Scientist: The target is a bacterial nucleoside diphosphate kinase regulator. The site is a mostly helical surface mixing hydrophobic and charged side chains, and the binder is a 74-residue miniprotein.

The target sequence is MKKDIDAKKIYITEDDMNRLEEVLAIAARNAKRDFKHLEGLTKELMKAEIVDSTEIPSNVITMNSRVLLNDLEQNVTKEYVVAYPGDANIEQNRVSVLSPLGTAMIGCRVGHILKVKTPTGERRLKVQKILYQPEKAGDYHL

The starting binder is MISIEELREILEEVFEQASNPDEIIAAMKEKIKDRRMYRLFAVLFEIYLAEVGGEEFSPDGFAEFVARVLRSRQ

A model of the two together, with the target as the first chain:
Amino acid sequence: MKKDIDAKKIYITEDDMNRLEEVLAIAARNAKRDFKHLEGLTKELMKAEIVDSTEIPSNVITMNSRVLLNDLEQNVTKEYVVAYPGDANIEQNRVSVLSPLGTAMIGCRVGHILKVKTPTGERRLKVQKILYQPEKAGDYHL
Amino acid sequence: MISIEELREILEEVFEQASNPDEIIAAMKEKIKDRRMYRLFAVLFEIYLAEVGGEEFSPDGFAEFVARVLRSRQ
Repeated sequence: MKKDIDAKKIYITEDDMNRLEEVLAIAARNAKRDFKHLEGLTKELMKAEIVDSTEIPSNVITMNSRVLLNDLEQNVTKEYVVAYPGDANIEQNRVSVLSPLGTAMIGCRVGHILKVKTPTGERRLKVQKILYQPEKAGDYHL
Repeated sequence: MISIEELREILEEVFEQASNPDEIIAAMKEKIKDRRMYRLFAVLFEIYLAEVGGEEFSPDGFAEFVARVLRSRQ
């Protein structure tokens, strides 16, 4: 029947948290509109559980993870990479962590249903699988 | 995480001692012990400043902004 959504806690590695704080500060200083995405990410980071990069569970989306998402309305599956803004590229499905989708993805676990608000409604995307997690691969310097 | 009431008390001291955004952020660093919380509140302050658009900012205005953000749902 219904999926347990009590897994609202997100997990962020210490390294990712440090860099995300810097990225957020820069974005906030340069923001001219659409502040709600920045507010939302900041709020989620305030509530996140911080985990050492060597101990982060392999089923958690971390920065630079490659993730398979299933759009539950369209029943379409796509790969995305959660990227820092300077590495974002929509043609390569590299979504900025500051975008609505990237913000919804970071720190979530496989099986979680992401809710992303768009001008035309709400999309529900299931985290189906993590294809590449830097920490699991030993890539701690990305 | 500190409560909104604790934040209001801190901001009252900060705004008594500082008059521009950079001084306020620096004073918050001295008053907010948790480094992660300090950095995230500083981010929220930058967003708040952008929202008021160069209008006069205040400790009550910022505290109210923070309370709204923390109450909002994703």

Colleague: The binder lays its third helix across that site, with its fourth alongside. All the complexes are models, and every binding outcome is a prediction drawn from them, not a measurement.

Scientist: What happens with lysine in place of Ala50, in the binder's third helix?

Colleague: That mutant is a better predicted binder than the start. Alanine touches only the target's Phe35. Lysine keeps that contact, lies against Arg29 and Ala31, and hydrogen-bonds to the backbone of both. Its long chain apparently delivers an amine to carbonyls that alanine cannot reach. This becomes the best design so far.

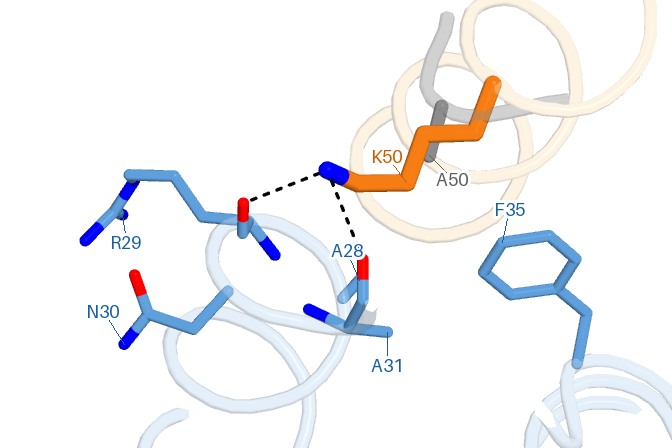
Lysine (orange) in place of Ala50 (gray), with target residues in blue, including Arg29, Ala31 and Phe35. Dashes in these pictures mark polar contacts in a single prediction; a bond that most other predictions lack is treated as absent in the text.

Scientist: And histidine in place of Leu44, on the same helix?

Colleague: It scores far below the best design so far. Leucine rests against the target's Thr42 and Met46, whereas the mutant has no reliable modeled placement. A rigid, polar ring probably suits that largely nonpolar patch badly.

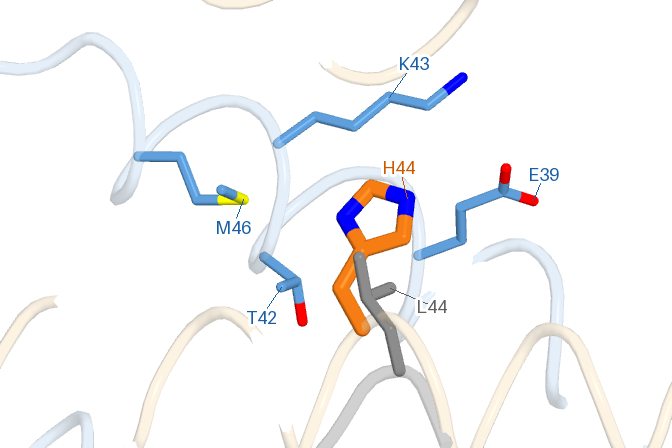
Histidine in place of Leu44, near target Thr42 and Met46.

Scientist: What about phenylalanine in place of the new Lys50?

Colleague: The replacement is predicted to be strongly deleterious. The ring touches the target's Lys32 and Phe35 but cannot make lysine's backbone hydrogen bonds. That loss seems to outweigh new hydrogen bonds from binder Leu70 and Ser72, so lysine stays.

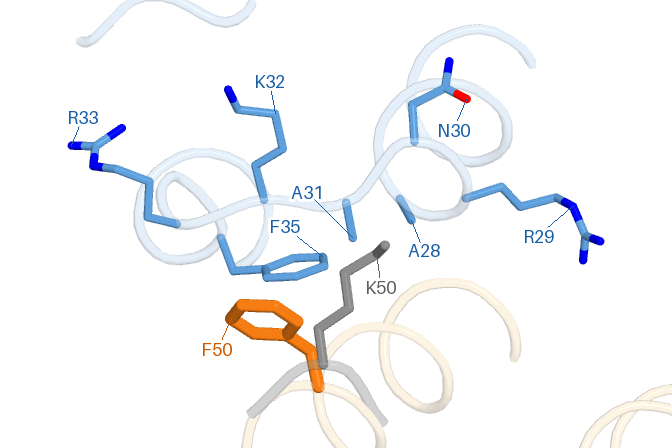
Phenylalanine in place of Lys50, near target Arg29, Lys32 and Phe35.

Scientist: In the fourth helix, how does lysine in place of Arg68 fare?

Colleague: It is predicted to be neutral. Arginine forms a salt bridge with the target's Glu39, while lysine finds no lasting partner, suggesting that the bridge contributes little. Arginine is retained.

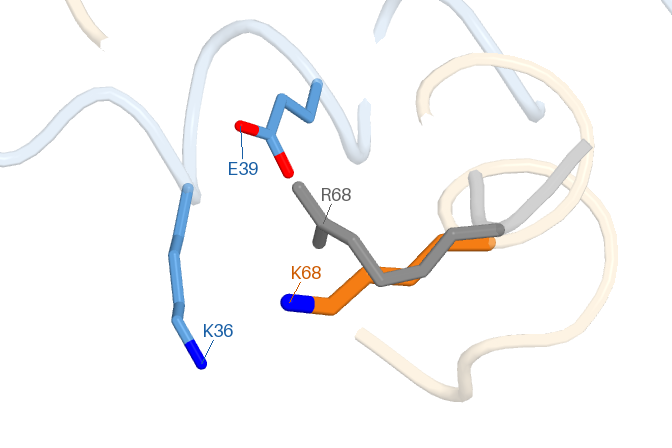
Lysine in place of Arg68, near target Lys36 and Glu39.

Scientist: Back in the third helix, valine in place of Leu40?

Colleague: That is predicted to destabilize the complex greatly. Leucine nestles among the target's Thr42, Leu45 and Met46, and with valine the binder's position becomes uncertain. Valine is shorter and less comfortable in a helix, so it may leave this hydrophobic hollow underfilled.

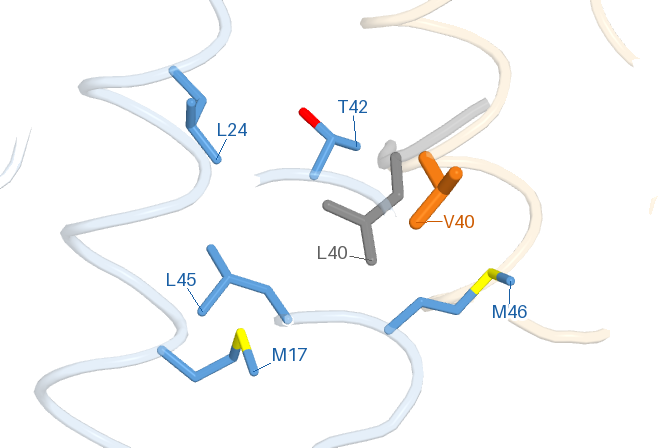
Valine in place of Leu40, near target Thr42, Leu45 and Met46.

Scientist: And alanine in place of Ile47, two turns along?

Colleague: The mutant is a much poorer predicted binder. Isoleucine fits against the target's Phe35, Leu38 and Glu39. Alanine yields no trustworthy arrangement of the complex, presumably because a methyl group buries too little nonpolar surface.

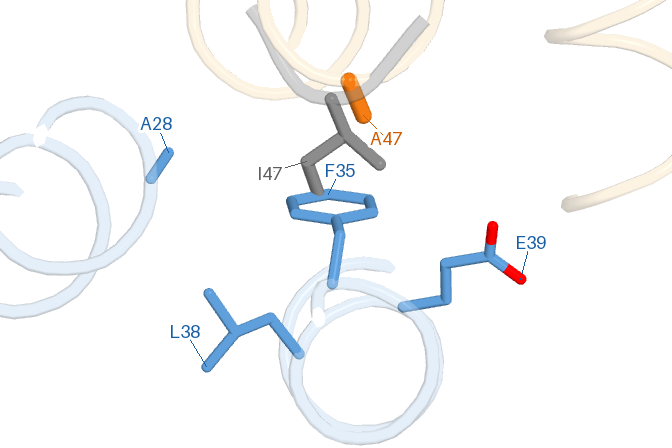
Alanine in place of Ile47, near target Phe35, Leu38 and Glu39.

Scientist: Early in that helix, what does leucine in place of Arg36 do?

Colleague: It scores below the best design so far. Both side chains touch the target's Met17 and Ile50. Elsewhere, binder Arg39 gains contact with target Glu21, and binder Lys50 loses some with Ala31. The contacts give no clear cause, though a purely hydrophobic residue may be ill suited to the acidic surroundings.

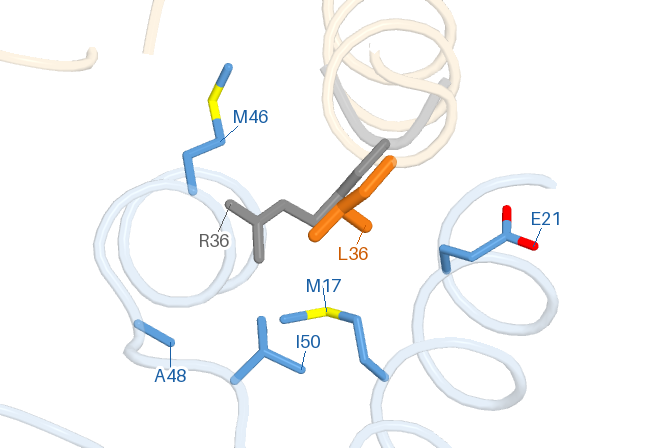
Leucine in place of Arg36, near target Met17, Glu21 and Ile50.

Scientist: How about leucine in place of Val69, in the fourth helix?

Colleague: It is predicted to be deleterious. Leucine keeps valine's contact with the target's Glu39, and also meets Lys43, to which its backbone hydrogen-bonds. Those gains don't explain the result, but they show that more contacts need not mean a better prediction.

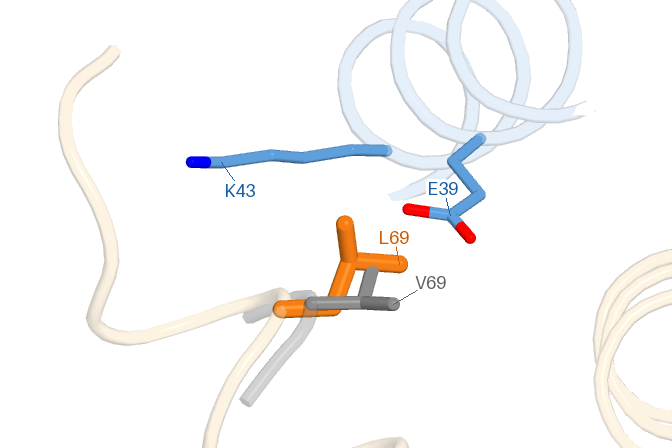
Leucine in place of Val69, near target Glu39 and Lys43.

Scientist: What of aspartate in place of Lys50?

Colleague: The mutant scores far below the best design so far. Aspartate retains only the contact with the target's Phe35. It is short and cannot donate hydrogen bonds to backbone carbonyls, which may even repel its negative charge. As with phenylalanine, the amine appears to be missed.

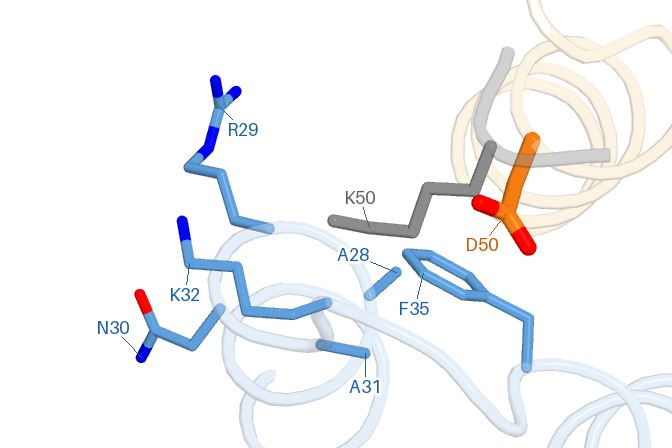
Aspartate in place of Lys50, near target Arg29, Ala31 and Phe35.

Scientist: And leucine in place of Phe41, in the third helix?

Colleague: The two designs score about level. Phenylalanine leans on the target's Met46, which leucine only grazes, while binder Leu70 picks up a contact with that methionine. The ring seems dispensable, but with nothing gained, Phe41 stays.

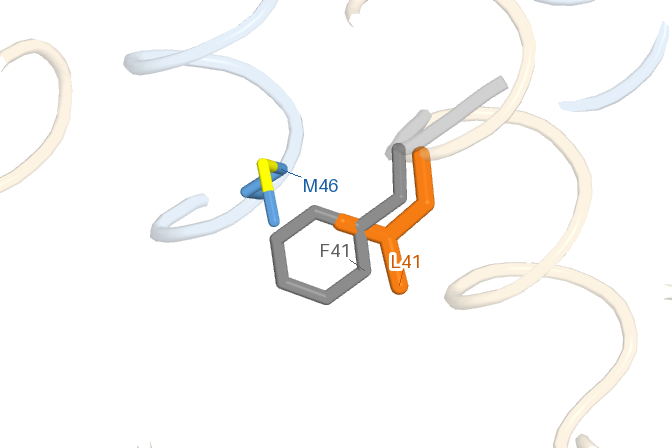
Leucine in place of Phe41, near target Met46.

Scientist: What follows from glutamate in place of Arg36?

Colleague: It is predicted to destabilize the complex severely. Arginine's contacts with the target's Met17 and Ile50 disappear, glutamate makes no persistent ones, and the binder sits differently. Repulsion from the target's Glu14 and Glu21 is a plausible cause.

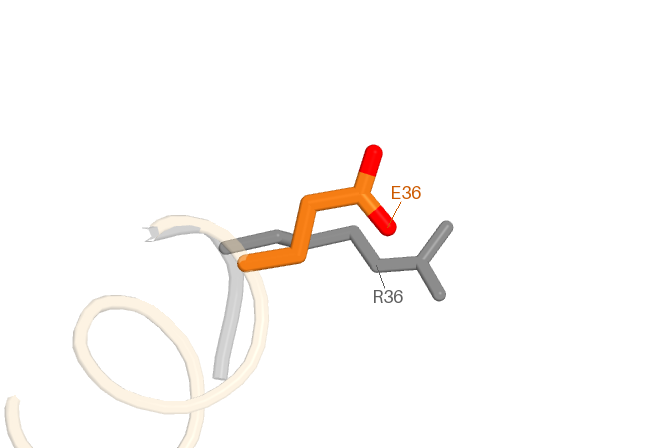
Glutamate in place of Arg36, with the old binder laid onto the new pose and no target residue close enough to draw.

Scientist: How does methionine in place of Leu44 compare?

Colleague: It makes a poorer predicted binder. Methionine still reaches the target's Thr42 and Met46, but binder Met37 loses touch with Met46. Taken with the histidine mutant, this suggests that the patch favors both leucine's nonpolar character and its branched shape.

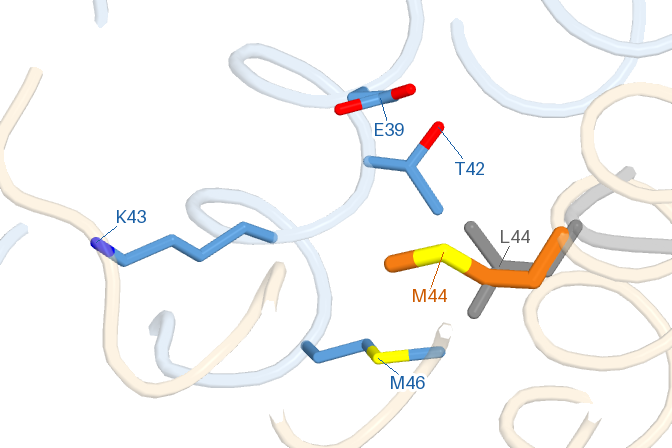
Methionine in place of Leu44, near target Thr42 and Met46.

Scientist: And tyrosine in place of Arg39, also in the third helix?

Colleague: That replacement is predicted to be deleterious. Arginine forms a salt bridge with the target's Glu21, whereas tyrosine merely lies against it. An uncharged ring is probably a poor substitute for the charge pair.

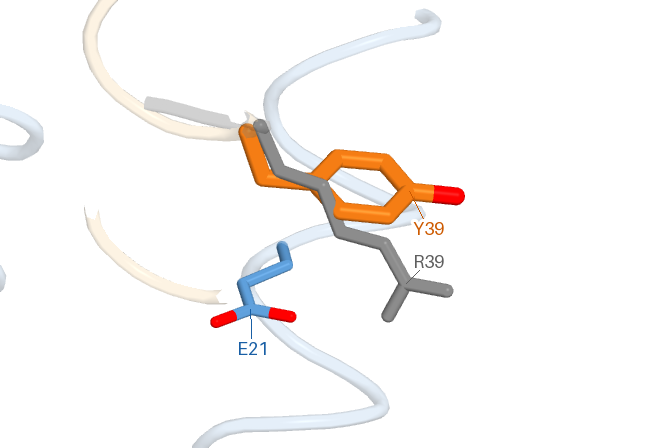
Tyrosine in place of Arg39, near target Glu21.

Scientist: What about histidine in place of Arg36?

Colleague: It is predicted to be beneficial. Histidine keeps the contacts with the target's Met17 and Ile50 and adds hydrogen bonds to Glu14 and Glu21. Nearby, binder Arg35 gains a salt bridge to Glu14, and binder Arg39 a hydrogen bond to Asn18. The compact ring seems to serve both the hydrophobic and the acidic neighbors, which leucine and glutamate cannot. This mutant is now the best design so far.

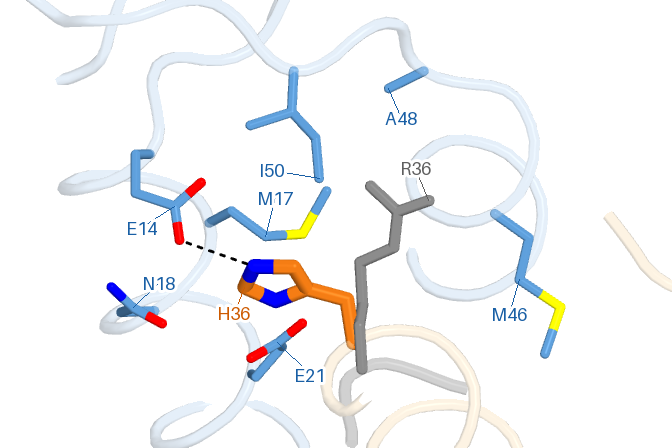
Histidine in place of Arg36, near target Glu14, Met17, Glu21 and Ile50.

Scientist: At the binder's C-terminus, asparagine in place of Gln74?

Colleague: The predicted effect is neutral. Glutamine only brushes the target's Gly40, Lys43 and Glu44, and asparagine is just as loosely associated with Gly40, Lys43 and Thr103. Neither amide seems to matter much, and glutamine remains.

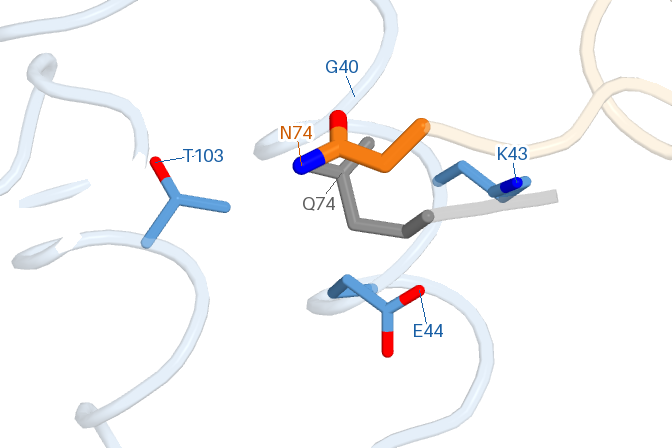
Asparagine in place of Gln74, near target Gly40, Lys43, Glu44 and Thr103.

Scientist: And leucine in place of Ile47?

Colleague: It scores about the same as the best design so far. Leucine keeps the contacts with the target's Phe35, Leu38 and Glu39 and adds Ala28, while binder Glu51 loses contact with Phe35. Given the alanine result, hydrophobic bulk appears to matter more here than branching. Isoleucine is kept.

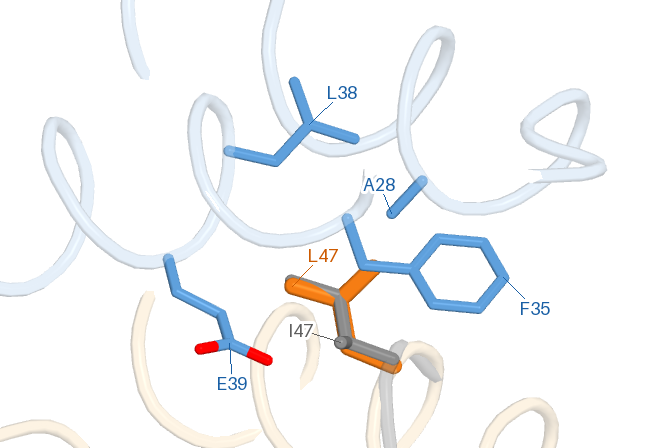
Leucine in place of Ile47, near target Ala28, Phe35, Leu38 and Glu39.

Scientist: Which design is best overall?

Colleague: The one with lysine in place of Ala50 and histidine in place of Arg36. It is a far better predicted binder than the start, with a confidently modeled interface.

Its sequence is MISIEELREILEEVFEQASNPDEIIAAMKEKIKDRHMYRLFAVLFEIYLKEVGGEEFSPDGFAEFVARVLRSRQ

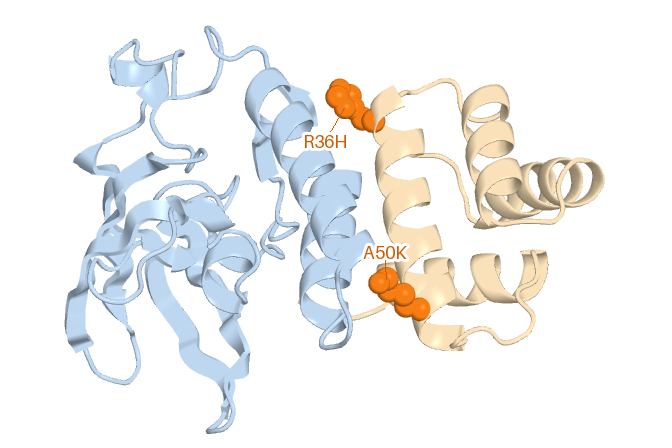
The final complex, with the target pale blue, the binder pale orange and the side chains that differ from the start as orange spheres.

Scientist: So what does this target want from a binder?

Colleague: The predictions favor a helix with a hydrophobic middle and polar anchors at both ends. In the middle, they favor leucine at binder positions 40 and 44, against the target's Thr42 and Met46, and isoleucine or leucine at 47, against Phe35 and Leu38. At one end, binder His36 and Arg39 engage the target's acidic patch of Glu14 and Glu21. At the other, binder Lys50 reaches the target's backbone around Arg29 and Ala31. Binder positions 41, 68 and 74 tolerate conservative replacements.

The predictions disfavor smaller side chains at binder positions 40 and 47, histidine or methionine at 44, and leucine at 69. They also argue against acidic residues at 36 or 50, and against trading the polar anchors for leucine or the larger aromatic rings.